Edits to a nanobody against holo-[acyl-carrier-protein] synthase

The target is holo-[acyl-carrier-protein] synthase from Gammaproteobacteria, and the binder is a nanobody. Residues are numbered sequentially along each chain as shown.

Target: MIVSIGTDICSLSRIESAWRRFGDRFVERVLSAGERRAFYELAVANRAAYLCKRFAAKEALGKALGTGIGAGISWQHMEVRRRRGEAPEVVLSGEAKVRADAMGVERIHLSLSDEKDFALAFAVFESR

Starting nanobody: EVQLVESGGGLVQAGESLRLSCAASGSIFDKDLAGWYRQPPGKQREGVAAILSASLILYAESVKGRFAISKANAKNTVYLQMNSLRPEDTAVYYCKVEALSGNYWGQGTQVTVSS

Backbone model:
């Protein structure tokens, strides 16, 4: 049963501007430790797109939780893992996990797409 | 086109507070990157604070804990609350909004903090 959905669209140029201004502090705020390792392994030219997709994904997850990010829900409570050729996998922790569990969420589906200057994320929270 | 007008600057004593406002002639959306910059006398313009979404706000290290940025999209206004002001905060403060339609700057408002 679908219990919630969330979507978000993110501008690559605005993410690049924030990254240029705040450097690693921006990256550390948005990305988990695992995501930062993957991020720094990317060619520099691909890093902004990665950030934009993760930003959109986490905003979409926050909307699916019904709260948005804030009020106890942190960027660090969310990790998006992706292996080549596979769908993205979402791992929740902290208060985000607590809320998802309280909603009866057993599976999280995430789809990411990008085109030109935008990234889109679509999250589906599923119960039994 | 969006025009930005800053207000709320002035002369204050060290330790006092000021609230800057940046009124936009057009809509400010949740996804628009809004921020404040400042240019101290004889120095380059530097970033002070930025708000990327309701959930993500970034500050320059020199103002963290003293300044607070907010965005009231319904009023097309961006704010900067400046507390515990220091002489080093003396600068012309500029509002910037980065929207899909382009990047927009205000004309600036002078903040002078005397010791």

Every structure and every outcome below was computed; none was measured at the bench.

The first edit was L to Y at position 56, in CDR2. L56 lay against F26, R29, F55 and W75 of the target, a largely greasy patch. The edit was predicted to be a severe downgrade to binding, so the incumbent stayed as it was. The model did not settle on a placement for Y56, so there are no new contacts to read. One inference is that a bulky ring carrying a polar hydroxyl was hard to accommodate there.

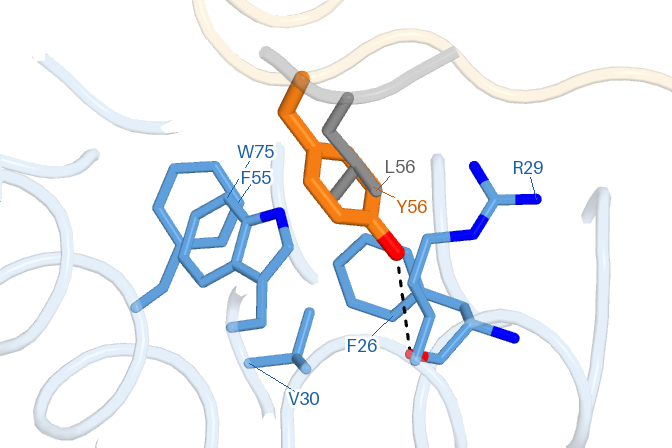
Close-up of L56Y with target residues F26, R29, V30, F55 and W75; the old side chain is gray, the new one orange and the target blue. In every panel, a dashed line is a polar contact in that particular model; only those that persist from model to model count as bonds in the text.

The next mutant changed the same residue, L to M at position 56, with the same four target neighbors at stake. Recognition of the target was predicted to be improved over the incumbent, and M56 was carried forward. It kept all four contacts, while the backbone hydrogen bond from the binder's Y59 to the target's R25 dropped out. Methionine is as nonpolar as leucine but unbranched, which may have helped it fit.

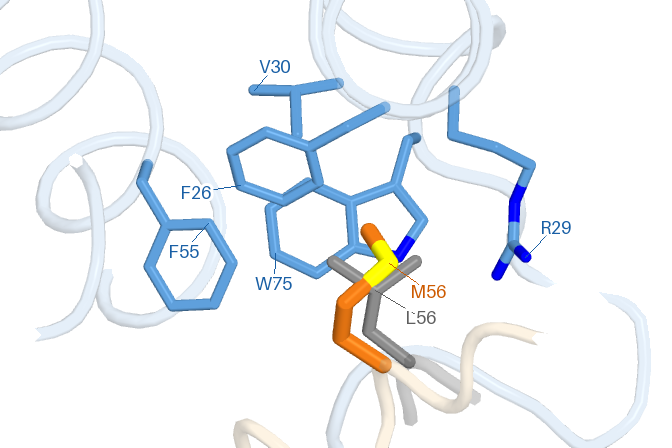
Close-up of L56M with target residues F26, R29, V30, F55 and W75.

A to W at position 50 followed. A50, also in CDR2, was a small residue resting on the target's F22. This mutant was predicted to bind far more weakly than the incumbent and was dropped. W50 still touched F22 and added R21, but the binder's L33 lost its contact with R14 and L52 lost R14 and F26. The likely problem was size: the large side chain seems to have cost more than its extra contact gave.

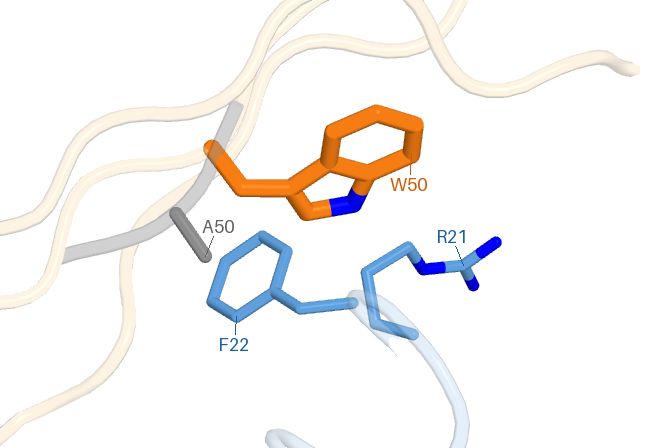
Close-up of A50W with target residues R21 and F22.

Then came L to G at position 58 in CDR2, where L58 sat against the target's F22 and F26. Relative to the incumbent, the modelled affinity fell sharply, and L58 was kept. No reliable position emerged for G58. Glycine has no side chain to offer two phenylalanines, which probably explains much of the loss.

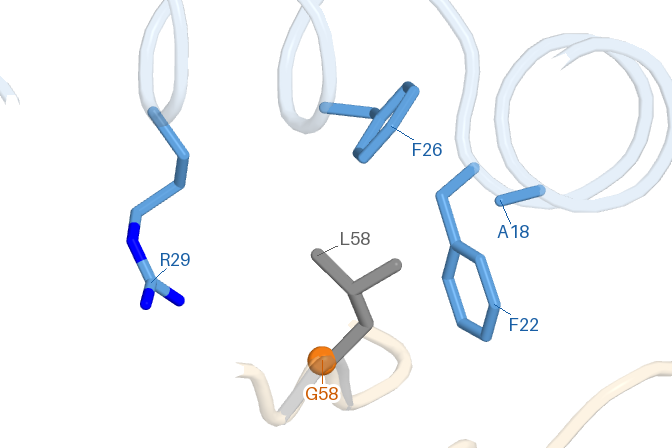
Close-up of L58G, laid onto the earlier design's pose, with target residues A18, F22, F26 and R29.

The same leucine was next edited from L to F at position 58, again with the target's F22 and F26 as its starting partners. The edit was predicted to reduce affinity, clearly but less drastically than glycine, and was not kept. F58 held both phenylalanines and reached R25. Elsewhere, the binder's K31 lost a hydrogen bond to the backbone of I9, and L33 and L52 both came away from R14. The larger ring may simply have been too big for the space.

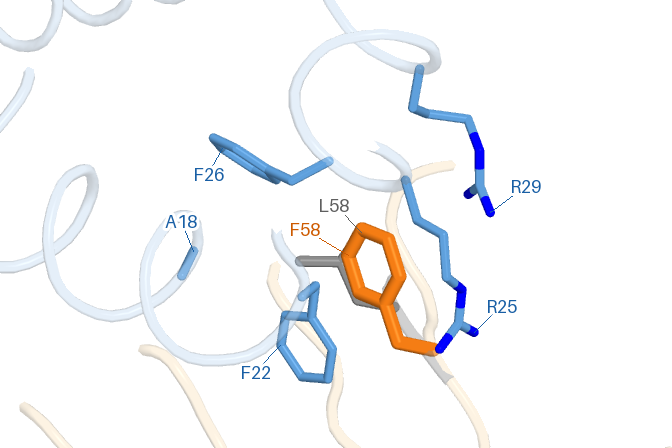
Close-up of L58F with target residues A18, F22, R25, F26 and R29.

Attention returned to position 56 with M to Q. In the incumbent, M56 touched the target's F26, R29, F55 and W75. The Q56 mutant, modelled in complex with the target, was seemingly a much weaker binder, and M56 stayed. The glutamine had no dependable placement. It is close to methionine in size but polar, so the loss of greasy character is the natural suspect.

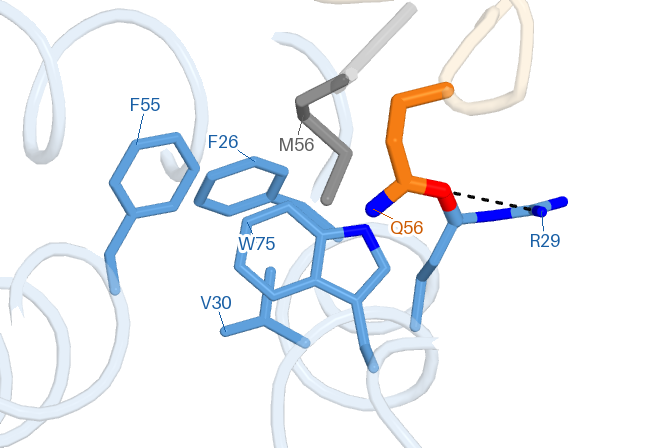
Close-up of M56Q with target residues F26, R29, V30, F55 and W75.

L to K at position 52 was tried next. L52, in CDR2, packed against R14, I15, F26 and F55 of the target. The edit was predicted to be a steep downgrade to binding, and the incumbent was unchanged. K52 could not be placed with confidence. A positive charge among nonpolar side chains and near the positive R14 is a plausible cause.

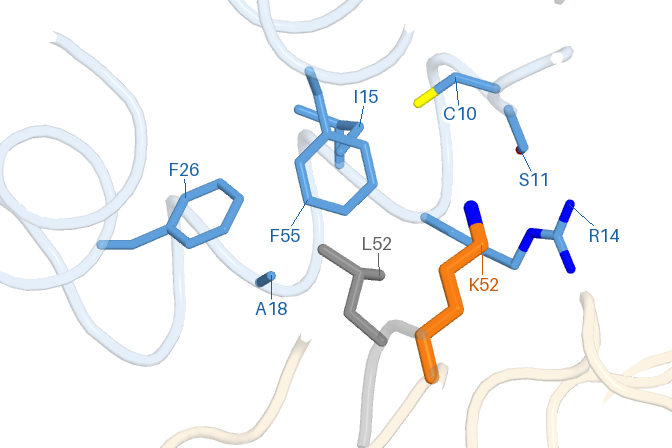
Close-up of L52K, laid onto the earlier design's pose, with target residues C10, S11, R14, I15, A18, F26 and F55.

The following mutant carried K to W at position 31, in CDR1. K31 formed a salt bridge with the target's D8, a hydrogen bond to the backbone of I9 and a backbone hydrogen bond to R14, although it also sat near the like-charged K63. Recognition was predicted to be poorer than in the incumbent, so K31 remained. W31 made no lasting contact with the target. L52 and M56 picked up contacts nearby, but tryptophan has no charge to pair with D8, which probably outweighed them.

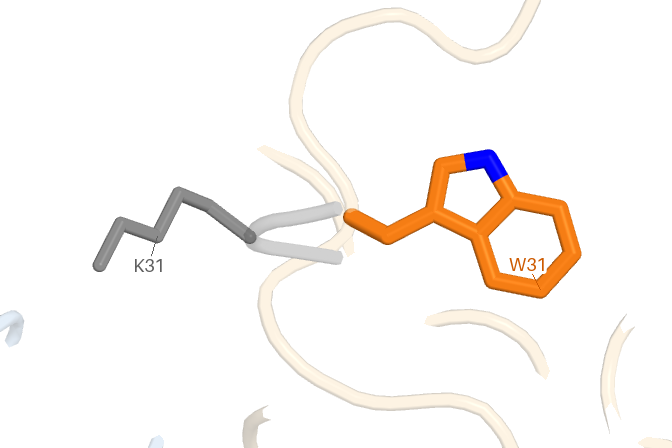
Close-up of K31W, with the old binder laid onto the new pose; no target residue is close enough to be drawn.

I to A at position 57 came next. I57, in CDR2, reached the target only through a backbone hydrogen bond to R29. This mutant was predicted to bind more strongly than the incumbent, and A57 was carried forward. The bond to R29 survived. Backbone hydrogen bonds also appeared from the binder's S55 to R29 and from Y59 to R25, while S55 lost its bond to the target's E59. The isoleucine side chain had no listed contact to lose, and a smaller residue may have let the loop sit better.

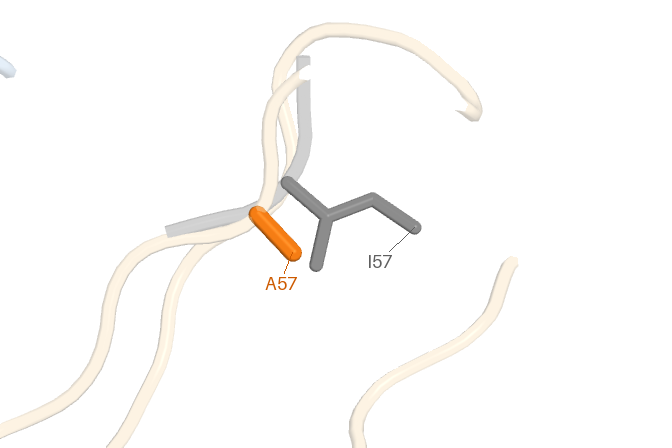
Close-up of I57A; no target residue is close enough to be drawn.

Position 31 was edited again, this time K to D. K31 now paired with both D8 and E59 of the target, beside its backbone hydrogen bond to R14. With the incumbent as reference, predicted affinity decreased, and the lysine was retained. D31 kept the backbone bond and formed a salt bridge with R14, but its negative charge could no longer pair with the two acids, a likely reason for the loss.

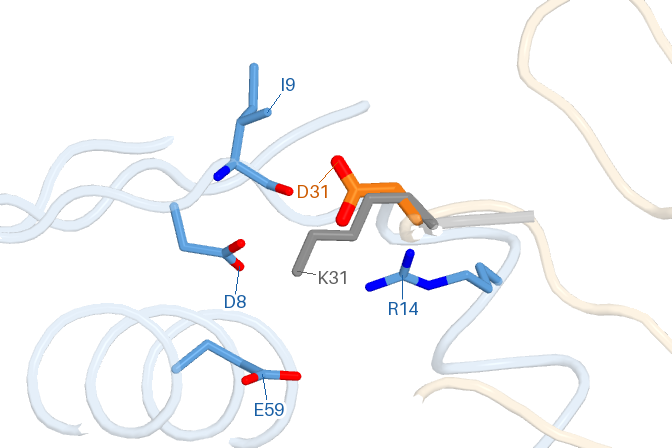
Close-up of K31D with target residues D8, I9, R14 and E59.

L to Q at position 58 tested the contact with the target's F22 and F26 once more. The edit was expected to cut affinity heavily, and L58 stayed in place. Q58 had no trustworthy pose. Glutamine is not small, so its polarity beside two phenylalanines is the more likely fault.

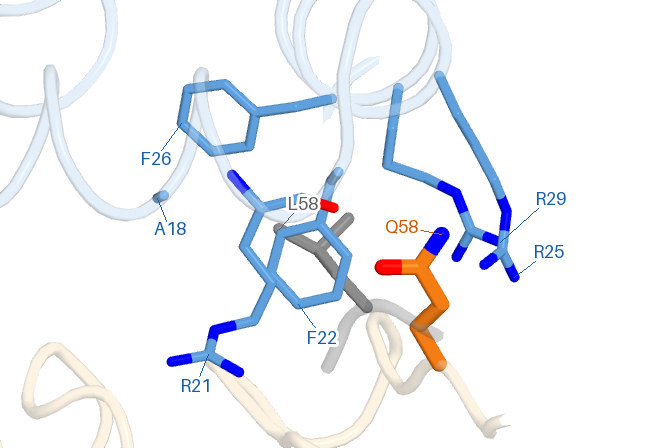
Close-up of L58Q with target residues A18, R21, F22, R25, F26 and R29.

The next edit was D to E at position 32, in CDR1, where D32 had only a marginal contact with the target's R14. The mutant, modelled in complex with the target, was seemingly no different as a binder, and the incumbent was left alone. E32 was equally marginal. The edit kept the charge and added a little length at the edge of the interface, so a small effect is unsurprising.

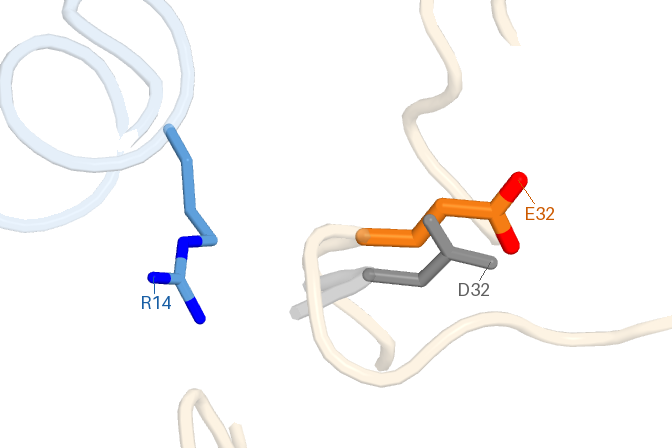
Close-up of D32E with target residue R14.

Y to D at position 59 followed. Y59, at the end of CDR2, met the target through a backbone hydrogen bond to R25. The edit was predicted to be an upgrade to binding, and D59 was carried forward. It kept the backbone bond and added a salt bridge with R25. The binder's K64 also moved against R25 despite their like charges. The new pairing of opposite charges is the likeliest source of the gain.

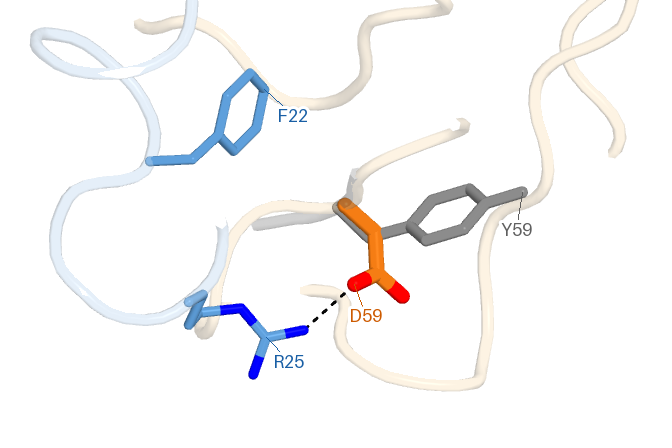
Close-up of Y59D with target residues F22 and R25.

A to F at position 50 put another aromatic residue where A50 rested on the target's F22. Recognition was predicted to be much poorer than in the incumbent, and the alanine stayed. F50 touched R21 as well as F22, while S55 lost a hydrogen bond to W75 and M56 lost V30. As with tryptophan, excess bulk is the simplest reading.

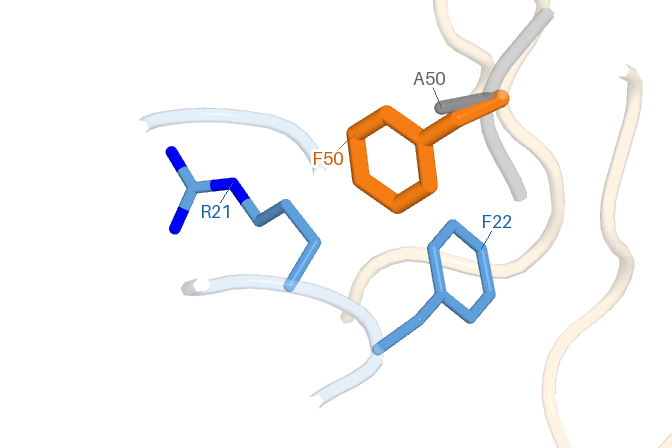
Close-up of A50F with target residues R21 and F22.

L to K at position 52 was then repeated on the updated incumbent, in which L52 packed against R14, A18, F26 and F55 of the target. The mutant was again predicted to bind far more weakly, and it was rejected. K52 once more lacked a settled pose. The edits made since had not rescued it, and the mismatch between a charged side chain and a mostly nonpolar site remains the likely reason.

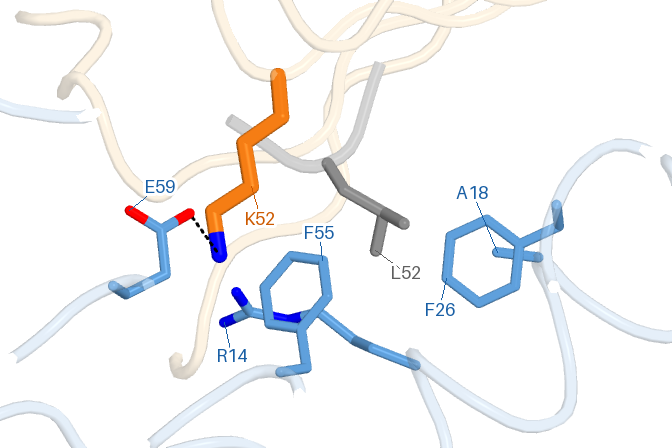
Close-up of L52K on the updated design, with target residues R14, A18, F26, F55 and E59.

Position 56 was next edited from M to W. M56 then touched F26, R29, V30, F55 and W75 of the target. Predicted affinity fell relative to the incumbent, and methionine was kept. W56 held F26, F55 and W75 and gained A18 and F22, but lost R29 and V30. S55 also lost its bonds to R29 and W75, though it gained one to the target's E59. The ring's size may have forced this reshuffle.

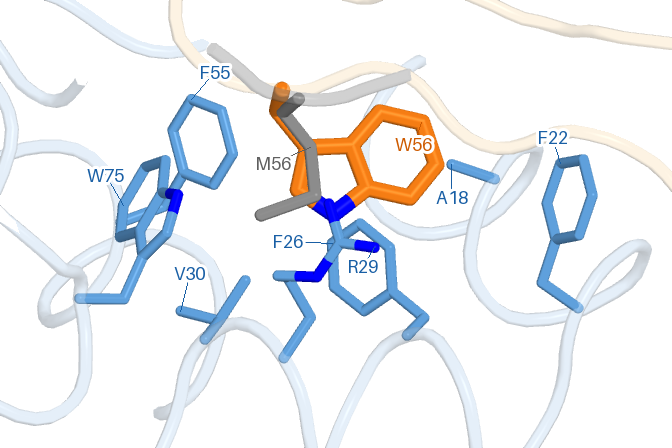
Close-up of M56W with target residues A18, F22, F26, R29, V30, F55 and W75.

L to T at position 100 changed a CDR3 residue that packed on the target's F118. The edit was not expected to alter affinity noticeably, and the incumbent stood. T100 made no stable contact with the target, so the packing on F118 apparently contributed little.

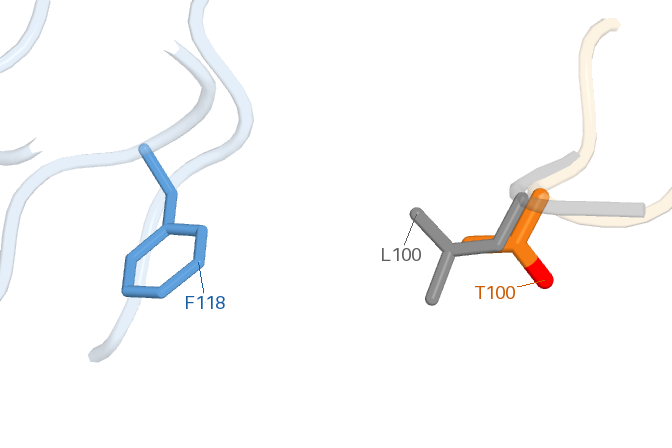
Close-up of L100T with target residue F118.

The next mutant carried L to M at position 33, in CDR1, where L33 packed on the target's R14. Modelled in complex with the target, it was seemingly on a par with the incumbent, which was retained. M33 kept R14 and added A18. Both residues are nonpolar and similar in size, which fits the lack of change.

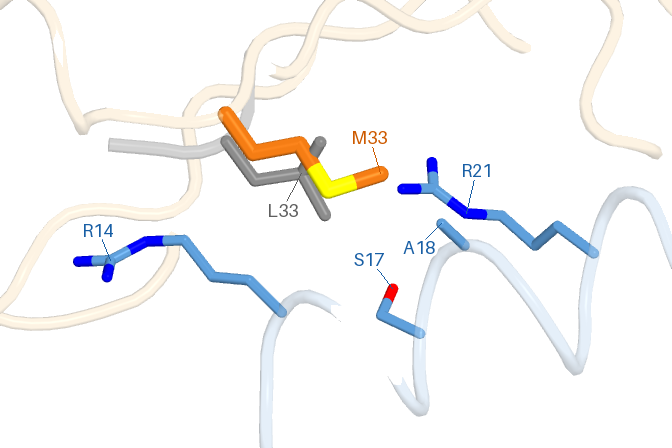
Close-up of L33M with target residues R14, S17, A18 and R21.

The overall best design therefore carried M56, A57 and D59, and was predicted to be far better than the starting nanobody.

Final design: EVQLVESGGGLVQAGESLRLSCAASGSIFDKDLAGWYRQPPGKQREGVAAILSASMALDAESVKGRFAISKANAKNTVYLQMNSLRPEDTAVYYCKVEALSGNYWGQGTQVTVSS

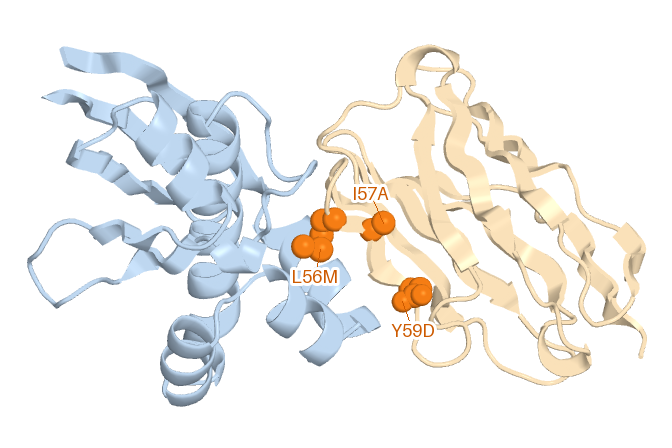
The whole final complex, with the target pale blue, the binder pale orange and the side chains that differ from the start as orange spheres.

What the predictions favor against this target is a greasy CDR2 core framed by well-placed charges. Positions 52, 56 and 58 carry that core, against F26 and its neighbors F22, F55 and W75. Position 56 favored methionine over leucine, and tyrosine, glutamine and tryptophan all fared worse. Position 58 favored leucine over glycine, phenylalanine and glutamine, so it seems to need a nonpolar side chain of moderate size. Position 52 twice rejected lysine. Position 50 should stay small, since both large aromatics were strongly disfavored even though they kept the contact with F22. Around the core, position 31 favored a positive charge facing the target's D8 and E59, and position 59 a negative one facing R25. Alanine was favored at position 57, though only that replacement was tried and its benefit is not fully explained by the contacts. Positions 32, 33 and 100 tolerated the single conservative or modest change each received. The things to avoid are polar or charged side chains in the greasy core, oversized rings in CDR2, and the loss of the lysine at position 31.